# A Minibinder Interface on an ArsR/SmtB Metalloregulator

The target was an ArsR/SmtB family metalloregulator transcription factor from Actinomycetota: MEPGMLDRESAALYAGWFKALADPTRVQLVTLLANRGRPMSVGEIVAASGVGQSTVSHHLKALAEVRFVLSEQDGTTRWYRINELCVSRFPSAADVVMGRQVPAPPDCAPDECPDEEDRSQP

The starting design was a 90-residue minibinder: SRRLRLRLFALFVQAFALYGQLLKPESDPRRVFAAAMRTLNQGDAVIDEMARENANGPEEVRREIASMREANEFRRREIRAAYEARLAAQ

Co-folded model of the target and the binder:
């Protein structure tokens, strides 16, 4: 096997993550949620970002499809929060694609990322 | 802490975006590079705080934090190399 070639499964996983972040608004929304560190409603995200509600909702759905964010419906309000497990793995994945020789990050399929609490118990 | 891990992630995404901007010929390479270095420096500060919080923590956690620091050094070298290549092409 070529030493620098990424295996197909990892390449597919990372491609999904990069595709989700290939939009300036989605980059802004992800960093907003990460810096806030708590769930935010669509209304709060609109207020904080200055981006229109339909655009915010569209982008949040795209981020949720790859599990960068998680959503939860509570009554009439949909809440979004950063998925800390996938978020903790993305920087290592990006480094590998840039050519860093490191052990592969733990497996986390886009549709199968568990909550960080189950894996990161200190 | 959880807050520190999320902040470090946000700083990484920011640095990664600036790296992408550096590769674009229409960008101002000095400004973009300076912003990227400031962002990575902020990341190092967060890693330092994580290290202080976990100084007496599990060895696995301390190794993870050391790996984060090594990753930031790798990113700094890659971004500097891209910056220098950009300047040499002018």
């Amino acid at each position: 096997m070529e030493p620098g070639m990424l295996d197909r499964e990892s390449a597919a996983l990372y491609a999904g993550w990069f595709k989700a972040l290939a939009d300036p608004t989605r980059v802004q929304l992800v960093t907003l949620l990460a810096n806030r560190g708590r769930p935010m409603s669509v209304g709060e995200i609109v207020a904080a970002s200055g981006v229109g509600q339909s655009t915010v909702s569209h982008h949040l759905k795209a981020l949720a499809e790859v599990r960068f964010v998680l959503s939860e419906q509570d009554g009439t309000t949909r809440w979004y929060r950063i998925n800390e497990l996938c978020v903790s793995r993305f920087p290592s994945a990006a480094d590998v694609v840039m050519g860093r020789q490191v052990p592969a990050p733990p497996d986390c399929a886009p549709d199968e990322c568990p909550d960080e609490e189950d894996r990161s118990q200190p | 802490s959880r807050r520190l891990r999320l902040r470090l992630f946000a700083l990484f995404v920011q640095a990664f975006a600036l790296y992408g901007q550096l590769l674009k010929p229409e960008s101002d390479p000095r400004r973009v590079f300076a912003a990227a270095m400031r962002t990575l420096n902020q990341g190092d500060a967060v890693i330092d705080e994580m290290a202080r919080e976990n100084a007496n923590g599990p060895e696995e956690v301390r190794r993870e934090i050391a790996s984060m620091r090594e990753a930031n050094e790798f990113r700094r070298r890659e971004i500097r190399a891209a910056y220098e290549a950009r300047l040499a092409a002018q």

The site was largely helical and hydrophobic. The binder's first helix laid F9, F12, V13 and F16 along a surface that included target T31, F68, V87, F90 and P91, while its third helix met target D95, M98 and R100. All structures and binding outcomes described here were predicted, not measured.

## Charged edge and hydrophobic centre

Following A71D, the complex with the target was predicted to be far more stable. Binder A71, on the third helix, had only grazed target D95 and R100. The aspartate formed a salt bridge with R100, which apparently outweighed the nearby negative charge of D95. On the first helix, binder V13, Q14 and A17 gained contacts with target F90, T31 and V27, respectively. This mutant became the current lead.

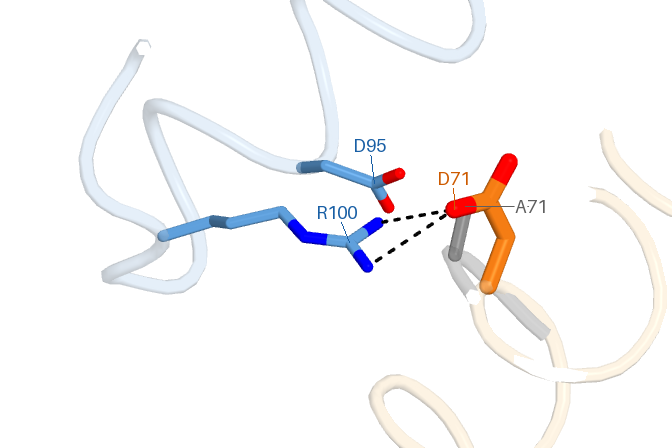
Binder A71D beside target D95 and R100, with the old side chain in gray, the new one in orange and target residues in blue. These views use one predicted model apiece and draw its polar contacts as dashes; only those that persist from model to model count as bonds in the text.

The binder with L6M and Y19W, both on the first helix, was a predicted hit comparable to the current lead. M6 kept the leucine's contact with target V87 and added A34 and I82, while W19 reached target V97 as well as M98. The broader packing brought no net benefit, and the pair was set aside.

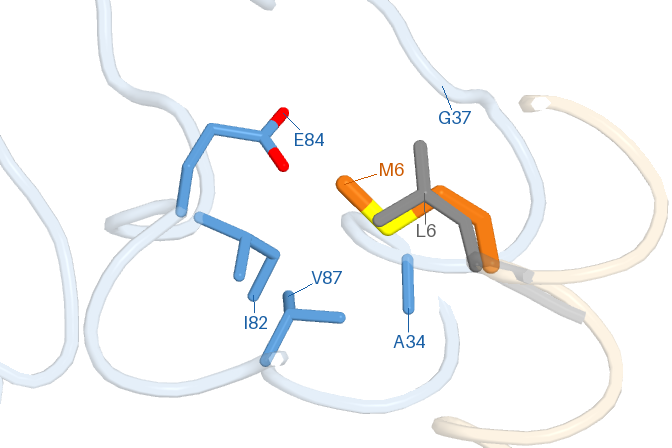
Binder L6M among target A34, G37, I82, E84 and V87.

The effect of F12M on predicted binding was negative. Binder F12 had rested against target F90, P91 and A94, whereas methionine reached only P91. A flexible chain probably covered this nonpolar patch less well than the ring did.

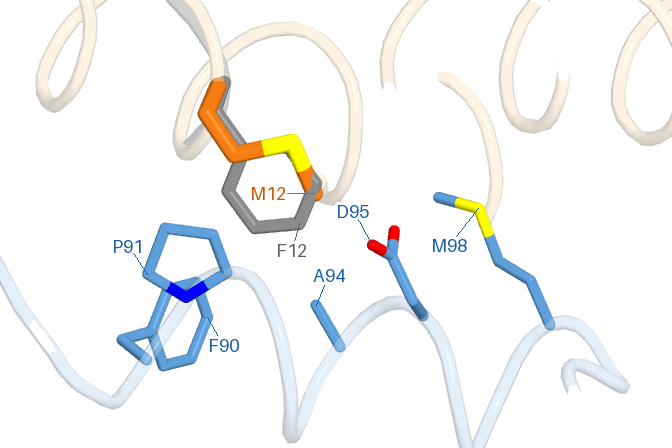
Binder F12M near target F90, P91 and A94.

## The third helix and the R100 loop

Once E70L was made, the binder was expected to grip the target about as tightly as the current lead did. Binder E70 had merely brushed target R100, and leucine found no lasting partner. The position seemed peripheral, and glutamate stayed.

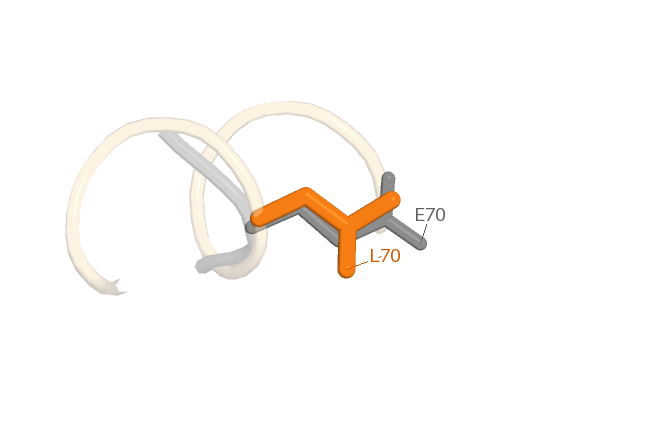
Binder E70L, with no target residue near enough to be drawn.

Following F74Y, the modelled complex was far less stable. Binder F74 had nestled against target D95, M98, G99 and R100. Tyrosine gained a hydrogen bond to the R100 backbone but lost M98 and G99, and binder V13 and Q14 also gave up contacts. Accommodating the hydroxyl may have drawn the ring out of its seat.

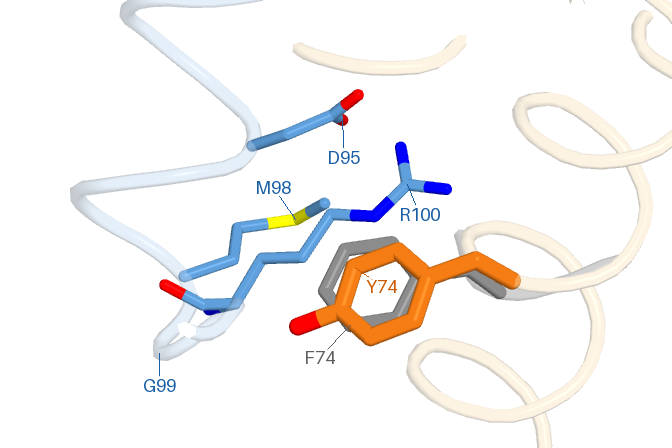
Binder F74Y against target D95, M98, G99 and R100.

The mutant carrying D71A and E78K was a weaker predicted hit than the current lead. Binder K78 packed against target M98 and hydrogen-bonded to its backbone, where glutamate had hardly made contact, but A71 surrendered the salt bridge to target R100. Given the earlier result for A71D alone, the missing bridge was the likelier cause.

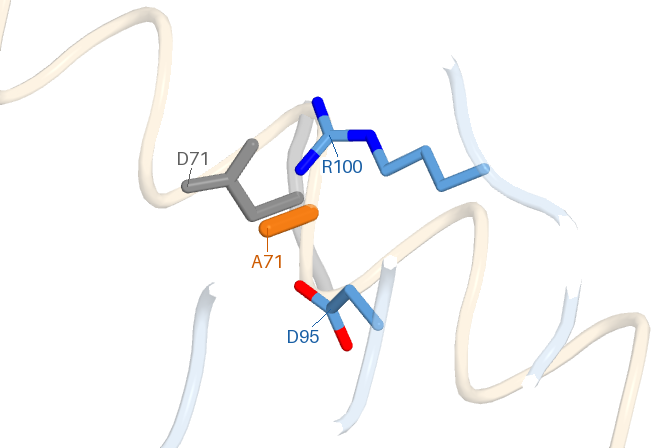
Binder D71A beside target D95 and R100.

The computed effect of F74A on binding was strongly negative. Alanine kept contact with target R100 but could not reach D95, M98 or G99, presumably leaving the ring's space unfilled. Binder R75 also came close to the like charge of target R100.

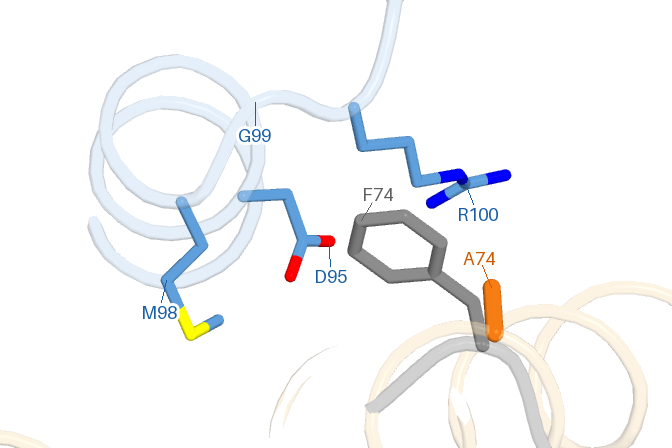
Binder F74A facing target D95, M98, G99 and R100.

## Along both contact helices

Once A10T was made, the binder was predicted to grip far more loosely than the current lead. Binder A10, on the first helix, had sat against target T31. The mutant could not be placed reliably on the target, so its contacts were unknown, although a branched side chain may have been too bulky there.

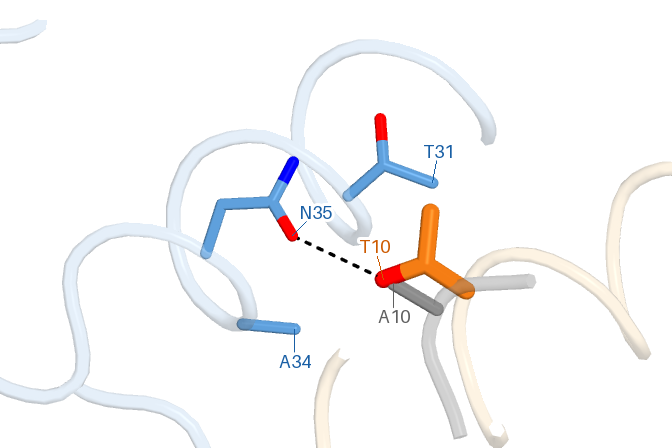
Binder A10T near target T31, A34 and N35.

Following F12E and E78Q, the complex was predicted to be more stable. Binder Q78 packed against target M98 and hydrogen-bonded to its backbone, and binder F16 gained target V97. Binder E12 kept only target P91, just as the unfavorable M12 had. A neutral amide plausibly suited the M98 region better than a carboxylate, but neither mutation was tested alone, so the credit could not be divided. Both passed into the current lead.

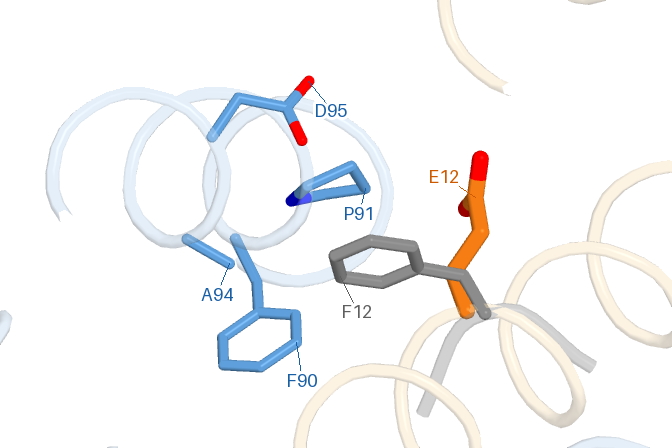
Binder F12E near target F90, P91, A94 and D95.

With R2N and L6V, the binder was a far weaker predicted hit than the current lead. At the start of the first helix, R2 had formed a salt bridge with target E84 and a hydrogen bond to the backbone of target G37, while L6 had touched target G37 and I82. No trustworthy arrangement emerged for the mutant. Lost charge, shorter reach or both may have released this end of the helix.

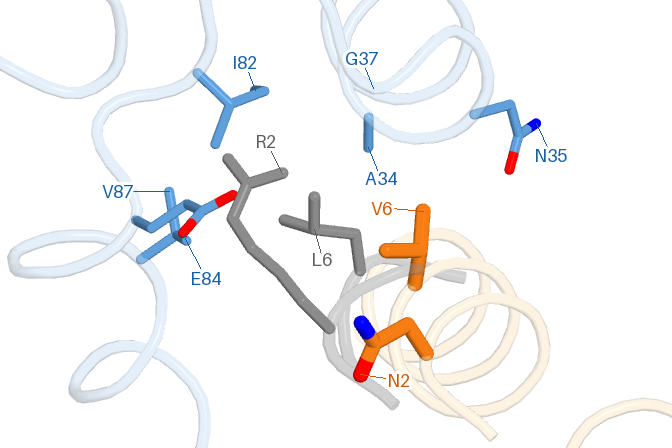
Binder R2N and L6V near target G37, I82, E84 and V87.

The joint effect of Y19M and F74W on modelled binding was strongly negative. Both replacements kept their predecessors' partners, so the local contacts did not explain the result. Farther away, binder F9 left target F68, I82 and C86 for V30 and A34, suggesting a shift in how the binder sat.

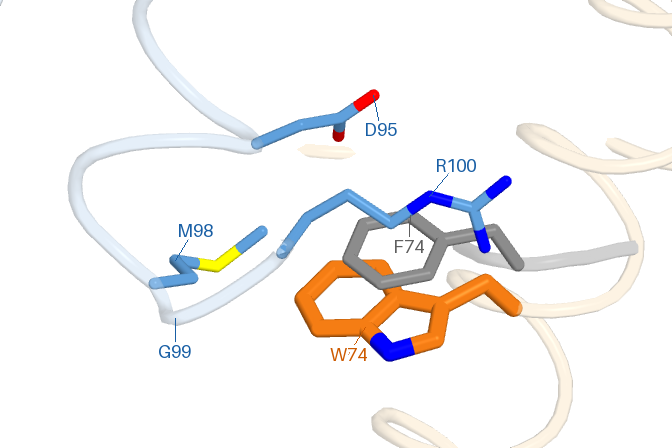
Binder F74W against target D95, M98, G99 and R100.

## The pocket around binder position 9

With F9L in place, the binder was expected to hold the target about as tightly as the current lead did. Binder F9 had contacted target F68, I82, C86, V87 and F90, whereas leucine lay against V87, S88 and P91. A smaller hydrophobic group apparently found adequate alternative packing, but the lead retained F9.

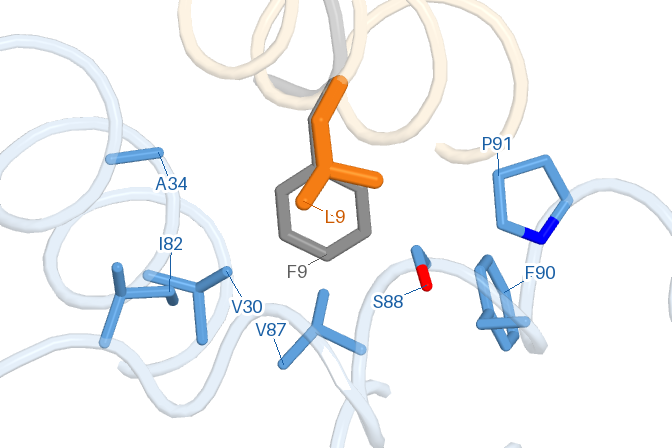
Binder F9L among target I82, V87, S88, F90 and P91.

Following F9W, the computed complex was far less stable. Tryptophan hydrogen-bonded to the backbone of target V87 but traded F68, I82, C86 and F90 for V30, A34 and P91. Binder V13 and Q14 lost contacts too, as though the larger ring had pushed the helix out of position.

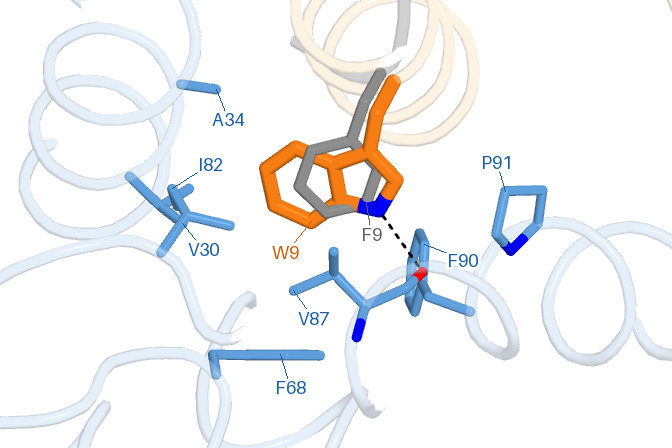
Binder F9W among target V30, A34, F68, I82, V87, F90 and P91.

The binder combining F9W with E12D was a much weaker predicted hit than the current lead. W9 made the same contacts as in the single mutant, and D12 touched target P91 as glutamate had. Shortening the acid evidently did not make up for the tryptophan.

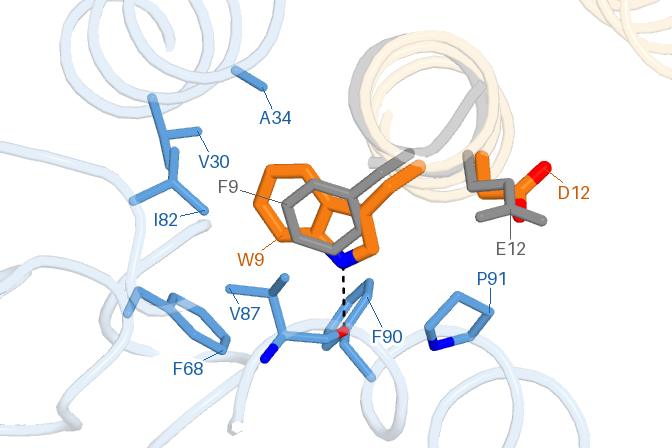
Binder F9W and E12D near target F68, I82, V87, F90 and P91.

## Around target D95 and M98

The predicted effect of F74I with R75F on binding was sharply negative. The pair removed both the ring that lay against target M98 and G99 and the salt bridge from binder R75 to target D95. Either loss could have mattered, and the mutant's placement was too uncertain to say more.

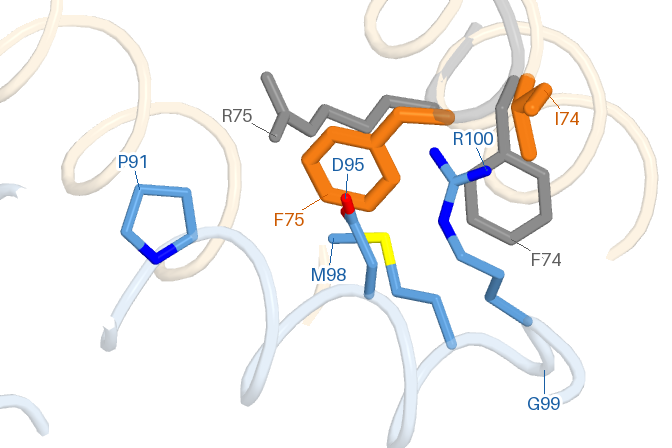
Binder F74I and R75F, laid onto the earlier design's pose, near target P91, D95, M98, G99 and R100.

Once Y19W was made alone, the binder was predicted to grip more tightly than the current lead, which it replaced. Tyrosine had touched only target M98, while the broader indole also covered V97, a plausible source of the gain. Binder I79 gained target M98, although binder F16 lost V97. The same mutation had brought no gain alongside L6M, perhaps because M6 offset it or because that mutant lacked E12 and Q78.

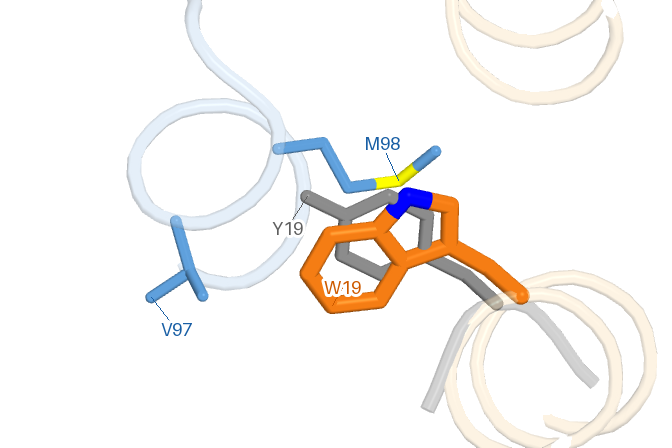
Binder Y19W beside target V97 and M98.

Following F74R, the complex was expected to be far less stable. The mutant had no dependable modelled position. Although target D95 offered an opposite charge, arginine probably replaced the ring's packing against target M98 poorly and may have been repelled by target R100.

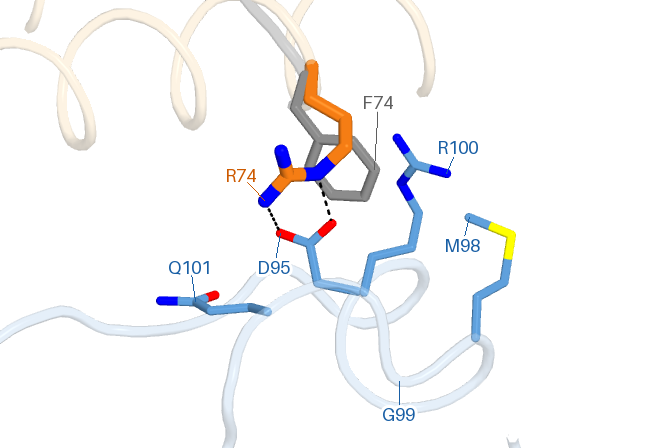
Binder F74R near target D95, M98, G99, R100 and Q101.

The mutant bearing W19F and D71R was a far weaker predicted hit than the current lead. Binder F19 kept target M98 but lost V97, and binder R71 only skimmed target S92, D95 and R100, with the salt bridge gone. Each mutation removed a contact associated with an earlier gain, so both may have contributed.

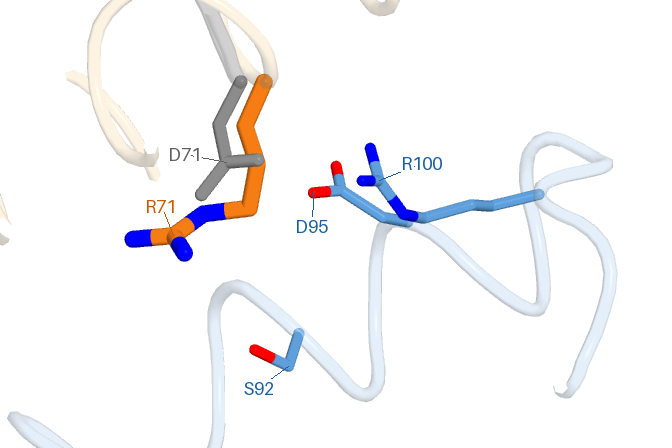
Binder D71R near target S92, D95 and R100.

## The interface as a whole

The best design carried F12E, Y19W, A71D and E78Q, and was predicted to bind far better than the starting design: SRRLRLRLFALEVQAFALWGQLLKPESDPRRVFAAAMRTLNQGDAVIDEMARENANGPEEVRREIASMREDNEFRRRQIRAAYEARLAAQ

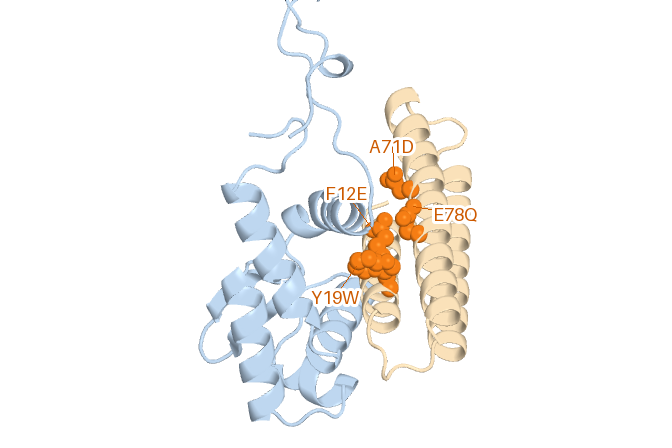
The final complex, with the target in pale blue, the binder in pale orange and side chains that differ from the start as orange spheres.

On the binder's first helix, the predictions favored hydrophobic groups matched in size to the target surface: phenylalanine or leucine at 9 near target V87, a small alanine at 10 against target T31, and tryptophan at 19 over target V97 and M98. Binder V13 and F16 added packing but were never varied. R2 and L6 were best kept as a pair, and glutamate at 12 was favored in combination with glutamine at 78.

On the third helix, the predictions favored aspartate at 71 to pair with target R100, and phenylalanine at 74 against target D95, M98, G99 and R100. Binder R75 supplied a salt bridge to target D95, while position 70 seemed to matter little. Every mutant that replaced F74 fared far worse in the models. The predictions also argued against tryptophan at 9, threonine at 10, methionine at 12 and, as F74Y and F9W suggested, buying a hydrogen bond at the price of well-fitted nonpolar packing.